Antibody Fv changes against an ADP-ribosyl-(dinitrogen reductase) hydrolase

A tyrosine on one of the target's helices lies against several light-chain side chains at once, with a lysine one turn away. The target is an ADP-ribosyl-(dinitrogen reductase) hydrolase from Enterobacterales, possibly a single domain of it. The structures and binding changes described here are all computed, not measured.

Target sequence: MTIVISKEIEEKLRTKHQVTNKEVYECLANCKGNLLIDNREQHRTNPPTNWIIAETNRRRELKVCFMIIDGDIHIKSAFEPNEKEQKIYAQHGKKTT

Starting Fv: VH: EVKLLESGPGLVQPSQTLSLTCTVSGFSLTSYGVSWVRQPPGKGLEWIAAIWYDGTTEYNSALKSRLSINRDTSKSQVFLKMNSLQTEDTAIYFCTREDPYETLDYWGPGTMVTVSS VL: DIQMTQSPPSLSASLGDKVTITCQASQDIFAVLAWYQQKPGKAPRQLIRYASSLLLGTPSRFSGSGSGRDFSFSISNVASEDIASYYCLQDWSGYTFGAGTKLEIK

Here is the predicted structure of the unmutated complex.
């Protein structure tokens, strides 16, 4: 399993969201919850877009959006989540038995 | 216009303490970190220490017990102190700017430090 | 601490050759690795970030690849201005330089 951040995505993260590739790697390494699928009708994709909320090593909280393609994680975006997204992840993203 | 400039004593004796200053211009120390990197003559680069934009510090674990890094943000200066100098500490000492996107992107010209009795 | 093993320590190439330098990390560093060029008597200059992303002003004949523990840096069409030492730098946890590779043109 490889984490793919294209040059196009790297530029988007830097210029639009002020997020580094390292911060994305940290969030994926630090993630403790389940991934969620973006099912909103206007945002549906094929393959589906997954997302998590996790912290960087410096405690910056990020929502990381990605697709799973042939077993690899393809990053699509990362940015600081809003309060609604934080609540959704707290309710549905935590691991259950 | 980003510039970094090292200054230091040049020649020091073993067991003494090295004091180096990095004077920066064209950026704020509250926005960017600074690292020190040294290079013994004819050898490779060795990272020594950093002070980050938020004032936290990090040290090369092999040297940590002898190092102290501090800054004065109002004077745009970063200070490196290294205790208990030995001849193997002879090197060119560079300061360099830490950028979260480019890593160590701007470097000073370096200052030579010779440790000799 | 993360160790970086860089090879080879030196290379001799003809103009126009392709050369490749490798770095191996002692643990997974994802793609958090940079490449530096240092010409004789000068401070290092960064060429590549995140294993493969060229900095603005880096000629396109330079390239990098790899993730995890194994990384490569290549110069295609080697030119006389490429005479330098080259270093990898891991930035995942602290900073660790590789031992360097000295490139000479024969």

HC and LC mark the binder's heavy and light chains, each numbered sequentially. Initially, the LC covers target K22 and Y25 and reaches target E10, while the HC meets target R14, Q18, T20 and R58. Each variant is built on, and compared with, the best design so far.

LC F30Y is flagged as probably indistinguishable from the starting design in predicted binding. In CDR-L1, the phenylalanine rests on target I3 and Y25. Tyrosine keeps both and also reaches target A29, but the extra touch brings no evident benefit. LC F30 stays.

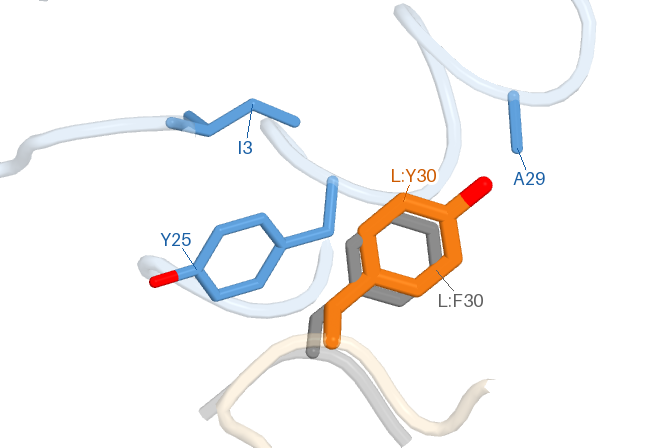
LC F30Y beside target I3, Y25 and A29, with the old side chain gray, the new one orange and target residues blue. The close-ups each come from a single predicted structure, whose polar contacts are dashed; a bond that most other predictions lack is treated as absent in the text.

Variant LC D91N is predicted to enhance affinity and becomes the best design so far. In CDR-L3, the aspartate has a salt bridge and a backbone hydrogen bond to target K22, and asparagine keeps only the hydrogen bond. The contacts do not explain the gain, though a partly buried charge may cost more in lost water than its salt bridge repays.

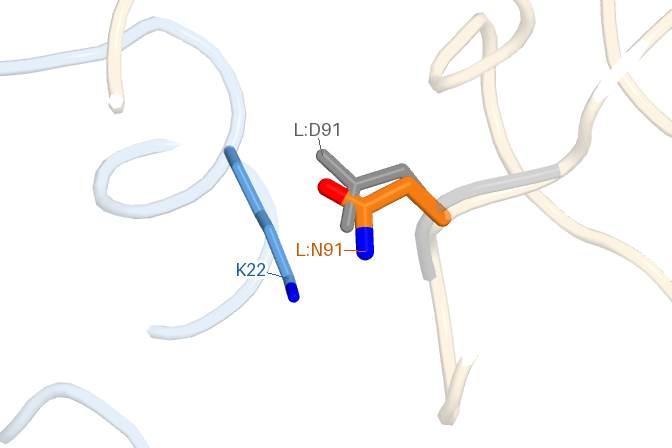
LC D91N beside target K22.

Taken together, HC Y101R, LC A31P and LC Y50F are predicted to make the Fv bind far less tightly, and none is kept. No reliable complex emerges. Beforehand, HC Y101 in CDR-H3 lies against target R14, Q18 and T20, LC A31 touches target Y25, and LC Y50 in CDR-L2 covers target N21 and K22, hydrogen bonding to the latter's backbone. A positive charge near target R14, a stiffened loop or the missing hydroxyl could each be responsible.

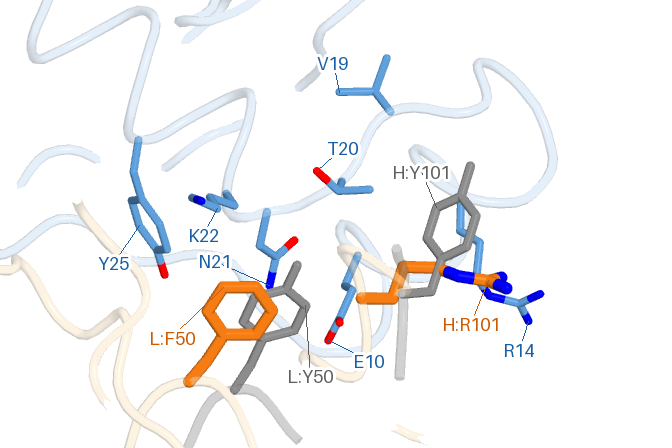
LC Y50F and HC Y101R, with target residues including R14, T20, N21 and K22.

The variant with LC F30P, LC Y50I and LC W92F shows far poorer predicted binding and is dropped. The model cannot place it with confidence. The original rings cover target I3, N21, K22, Y25 and E26 between them, so shrinking them all plausibly strips away too much packing, although no single change can be blamed.

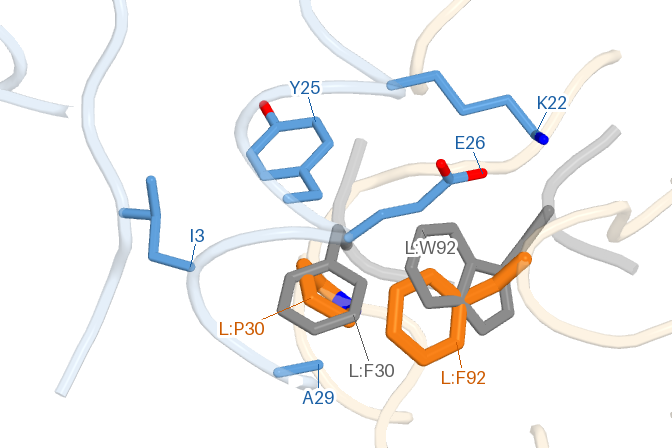
LC W92F and LC F30P, with target I3, K22, Y25, E26 and A29.

If we introduce HC T56V and HC D99N, we can expect tighter binding, and both are carried forward. In CDR-H2, the threonine's hydrogen bond to target R58 gives way to a glancing valine contact, while HC W52 now settles against that arginine. HC position 99 has no lasting target contact either way. The new packing may help, but the credit belongs to the pair.

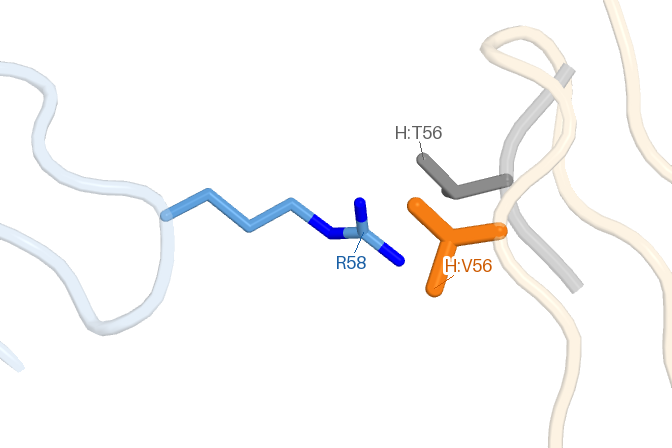
HC T56V beside target R58.

HC P100K with LC S53I is predicted to bind much like the best design so far, and the pair is not kept. The lysine lies against target T20, which proline only grazed, but comes near target R60, also positive. Isoleucine in CDR-L2 trades the serine's hydrogen bond to target E10 for simple packing, and LC R49 ends up near the like charge of target R14. Gains and costs may cancel.

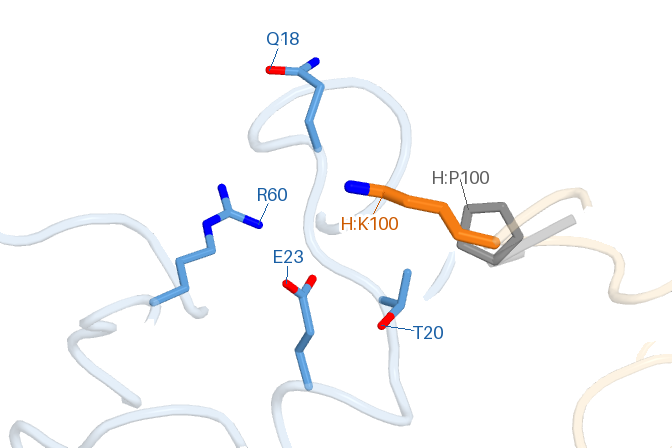
HC P100K, with target Q18, T20, E23 and R60.

Variant HC W52Y is predicted to preserve affinity and is set aside. The smaller ring gives up the tryptophan's steady contact with target R58, which suggests that this packing matters little by itself.

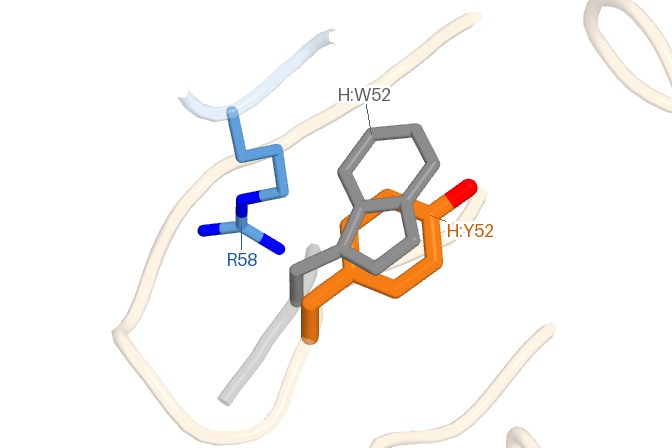
HC W52Y beside target R58.

Taken alone, the LC Y50L variant is predicted to bind less tightly, so tyrosine stays. The tyrosine spans target N21, K22 and Y25 and hydrogen bonds to the backbone of target K22. Leucine touches only target N21, and the bond from LC S53 to target E10 disappears too. This spot appears to suit a broad ring with a polar tip.

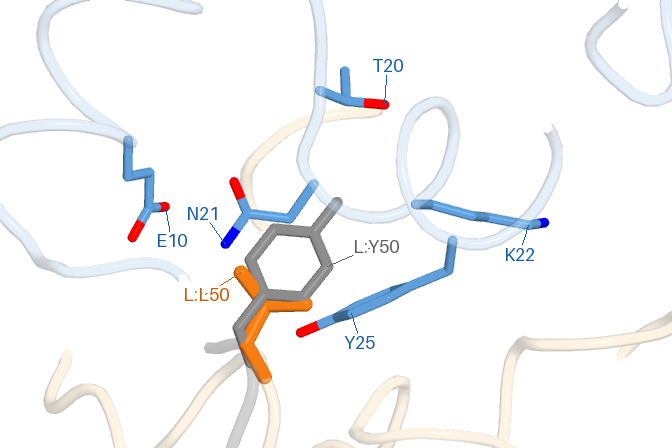
LC Y50L, with target E10, T20, N21, K22 and Y25.

The variant with HC Y101S, LC A31G and LC N91Q shows much poorer modelled binding and is discarded. It has no dependable docked structure. The changes remove the ring beside target R14 and T20, delete the methyl against target Y25 and lengthen the amide beside target K22, and their effects cannot be separated.

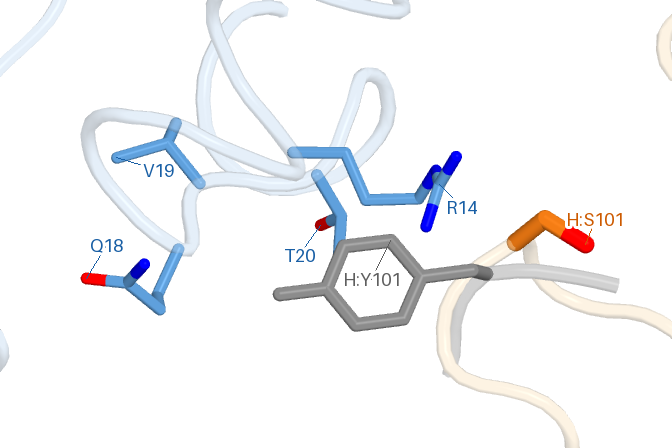
HC Y101S, with target R14, Q18, V19 and T20.

If we introduce HC V56T, HC P100G and HC Y101F, we can expect far looser binding, so none is adopted. Threonine and glycine only brush target R58 and T20, respectively, as their predecessors did. Phenylalanine keeps target R14 and T20 but loses target Q18, and LC R49 again nears target R14. These small shifts hardly explain so large a drop, though glycine may leave CDR-H3 too flexible.

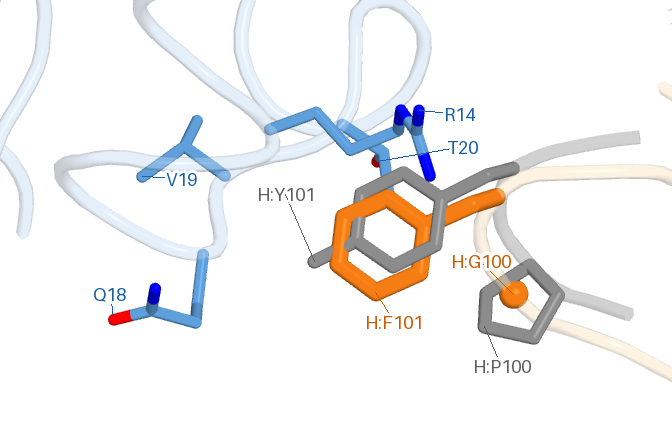
HC Y101F and HC P100G, with target R14, Q18, V19 and T20.

The combination of HC W52Y, HC P100K and LC S53R is flagged as probably tighter in modelled binding and becomes the best design so far. Where serine offered a hydrogen bond to target E10, arginine forms a salt bridge, lies along target K7 and hydrogen bonds to the backbone of target I5 and S6. HC K100 rests on target T20, and HC V56 packs against target R58 as the ring at HC 52 draws back. The arginine is a plausible source of the gain, since both HC changes appeared in earlier neutral variants, but it is not tested alone.

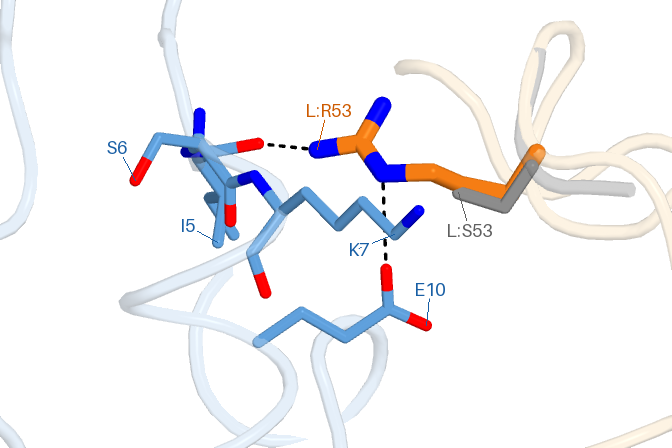
LC S53R, with target I5, S6, K7 and E10.

Variant LC N91Y is expected to leave affinity about level, and asparagine stays. The backbone hydrogen bond to target K22 persists, and LC W92 adds another. A bond made through the backbone can survive a side-chain swap, which may explain why such different neutral residues both fit.

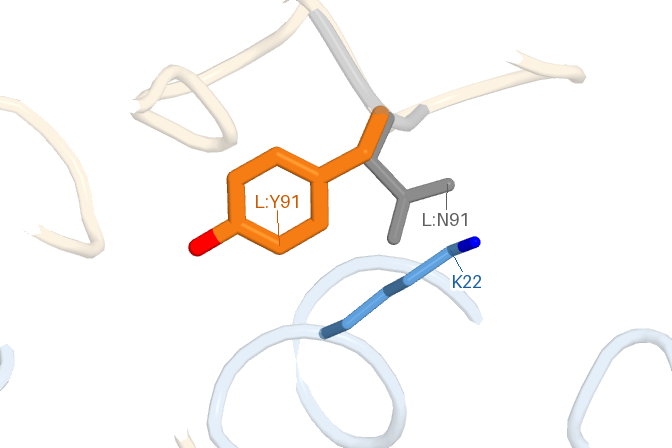
LC N91Y beside target K22.

On its own, the LC F30G variant is predicted to bind far less tightly and is not kept. The phenylalanine by now covers target I3, Y25 and A29, and without it the complex cannot be modelled with confidence. Since tyrosine was tolerated, a ring over this hydrophobic patch seems important, though glycine could also loosen the loop.

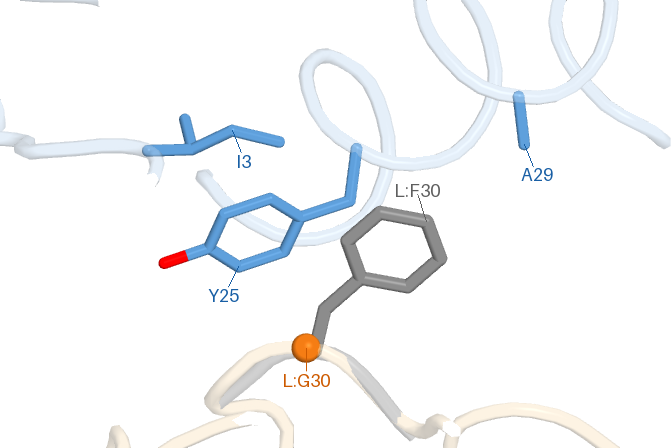
LC F30G laid onto the earlier design's pose, with target I3, Y25 and A29.

The variant with HC Y101S and LC R53S shows poorer predicted binding and is dropped. Serine at HC 101 loses target R14 and barely reaches target T20. Serine at LC 53 retains only a hydrogen bond to target E10, giving up the salt bridge and the hold on target I5, S6 and K7. HC Y52 also replaces HC V56 against target R58. Either shortened side chain could account for the loss.

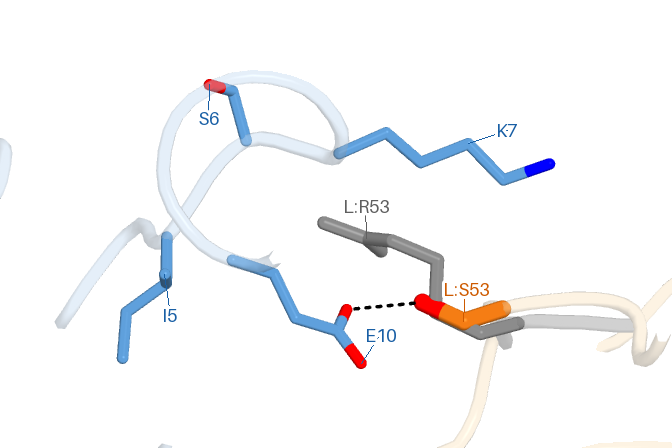
LC R53S, with target I5, S6, K7 and E10.

If we introduce HC Y52F, we can expect steady binding, and tyrosine is retained. Both rings merely skim target R58, so the hydroxyl appears to have little to do.

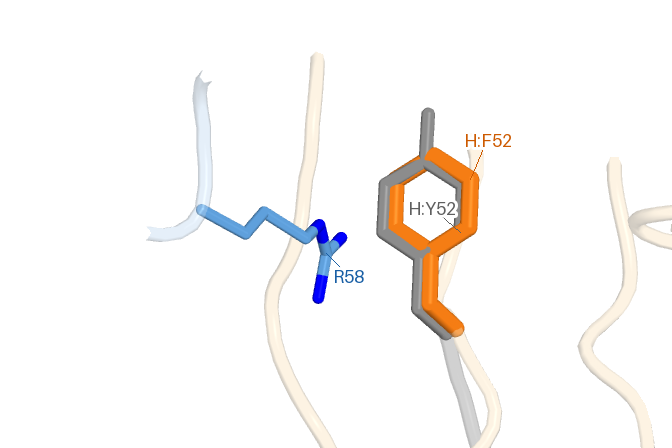
HC Y52F beside target R58.

LC A31L is flagged as probably looser in computed binding, and alanine stays. Both residues sit against target Y25, so the contacts give no clear reason. Leucine may be too bulky for this close approach.

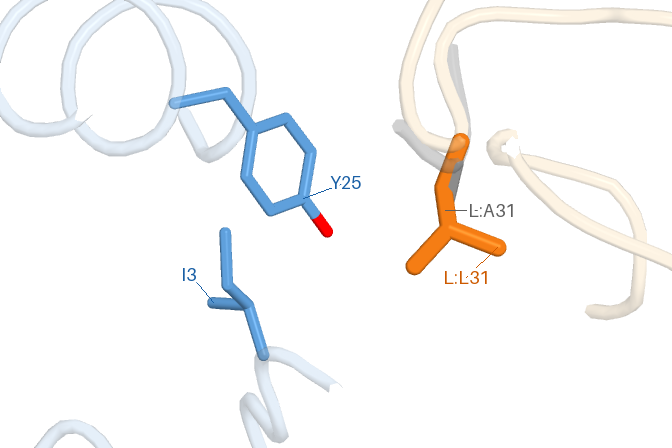
LC A31L, with target I3 and Y25.

The variant with LC R49H and LC W92L is predicted to lower affinity sharply and is not adopted. At framework position LC 49, histidine loses the arginine's salt bridge to target E10. Leucine keeps target Y25 and E26 but loses the tryptophan's cover of target K22 and A29. A new backbone hydrogen bond to target N57 and fresh packing elsewhere, including LC F30 on target L28, apparently fail to compensate. Either change could dominate.

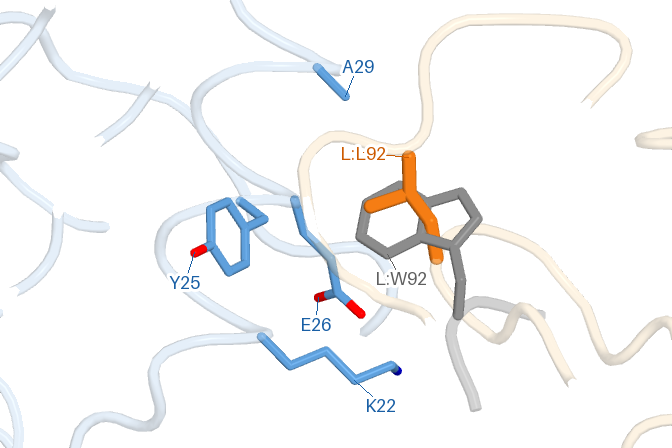
LC W92L, with target K22, Y25, E26 and A29.

The best design overall carries HC W52Y, HC T56V, HC D99N, HC P100K, LC S53R and LC D91N. It has a confidently modelled interface and is predicted to bind far better than the start.

Final Fv: VH: EVKLLESGPGLVQPSQTLSLTCTVSGFSLTSYGVSWVRQPPGKGLEWIAAIYYDGVTEYNSALKSRLSINRDTSKSQVFLKMNSLQTEDTAIYFCTRENKYETLDYWGPGTMVTVSS VL: DIQMTQSPPSLSASLGDKVTITCQASQDIFAVLAWYQQKPGKAPRQLIRYASRLLLGTPSRFSGSGSGRDFSFSISNVASEDIASYYCLQNWSGYTFGAGTKLEIK

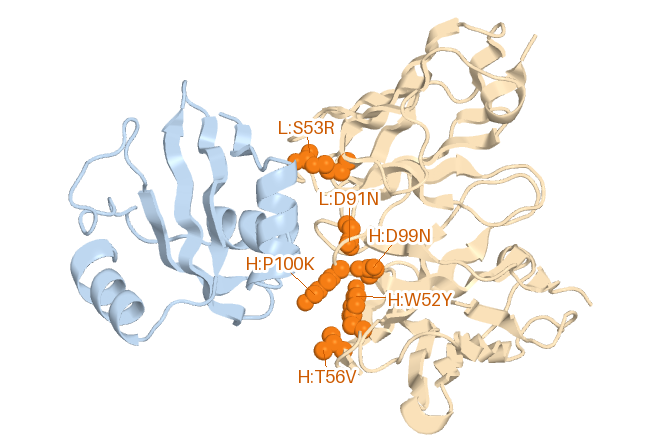
The final complex, with the target pale blue, the binder pale orange and side chains that differ from the start shown as orange spheres.

For this target, the predictions favor aromatic cover around target K22 and Y25: phenylalanine or tyrosine at LC 30, tyrosine at LC 50 and, on evidence from combined changes only, tryptophan at LC 92. Between them, they favor a small alanine at LC 31 and a neutral asparagine or tyrosine at LC 91. Target E10 appears to suit arginines at LC 49 and LC 53, the latter also reaching the nearby target backbone.

On the HC side, the best model keeps HC Y101 against target R14 and T20, HC K100 on target T20, and HC D54 and HC V56 at target R58, though none is tested singly. HC 52 tolerates each aromatic residue tried. The predictions argue against glycine at LC 30, leucine at LC 31 or LC 50, and an acid at LC 91, and more tentatively against replacing HC Y101 or shrinking several interface rings at once.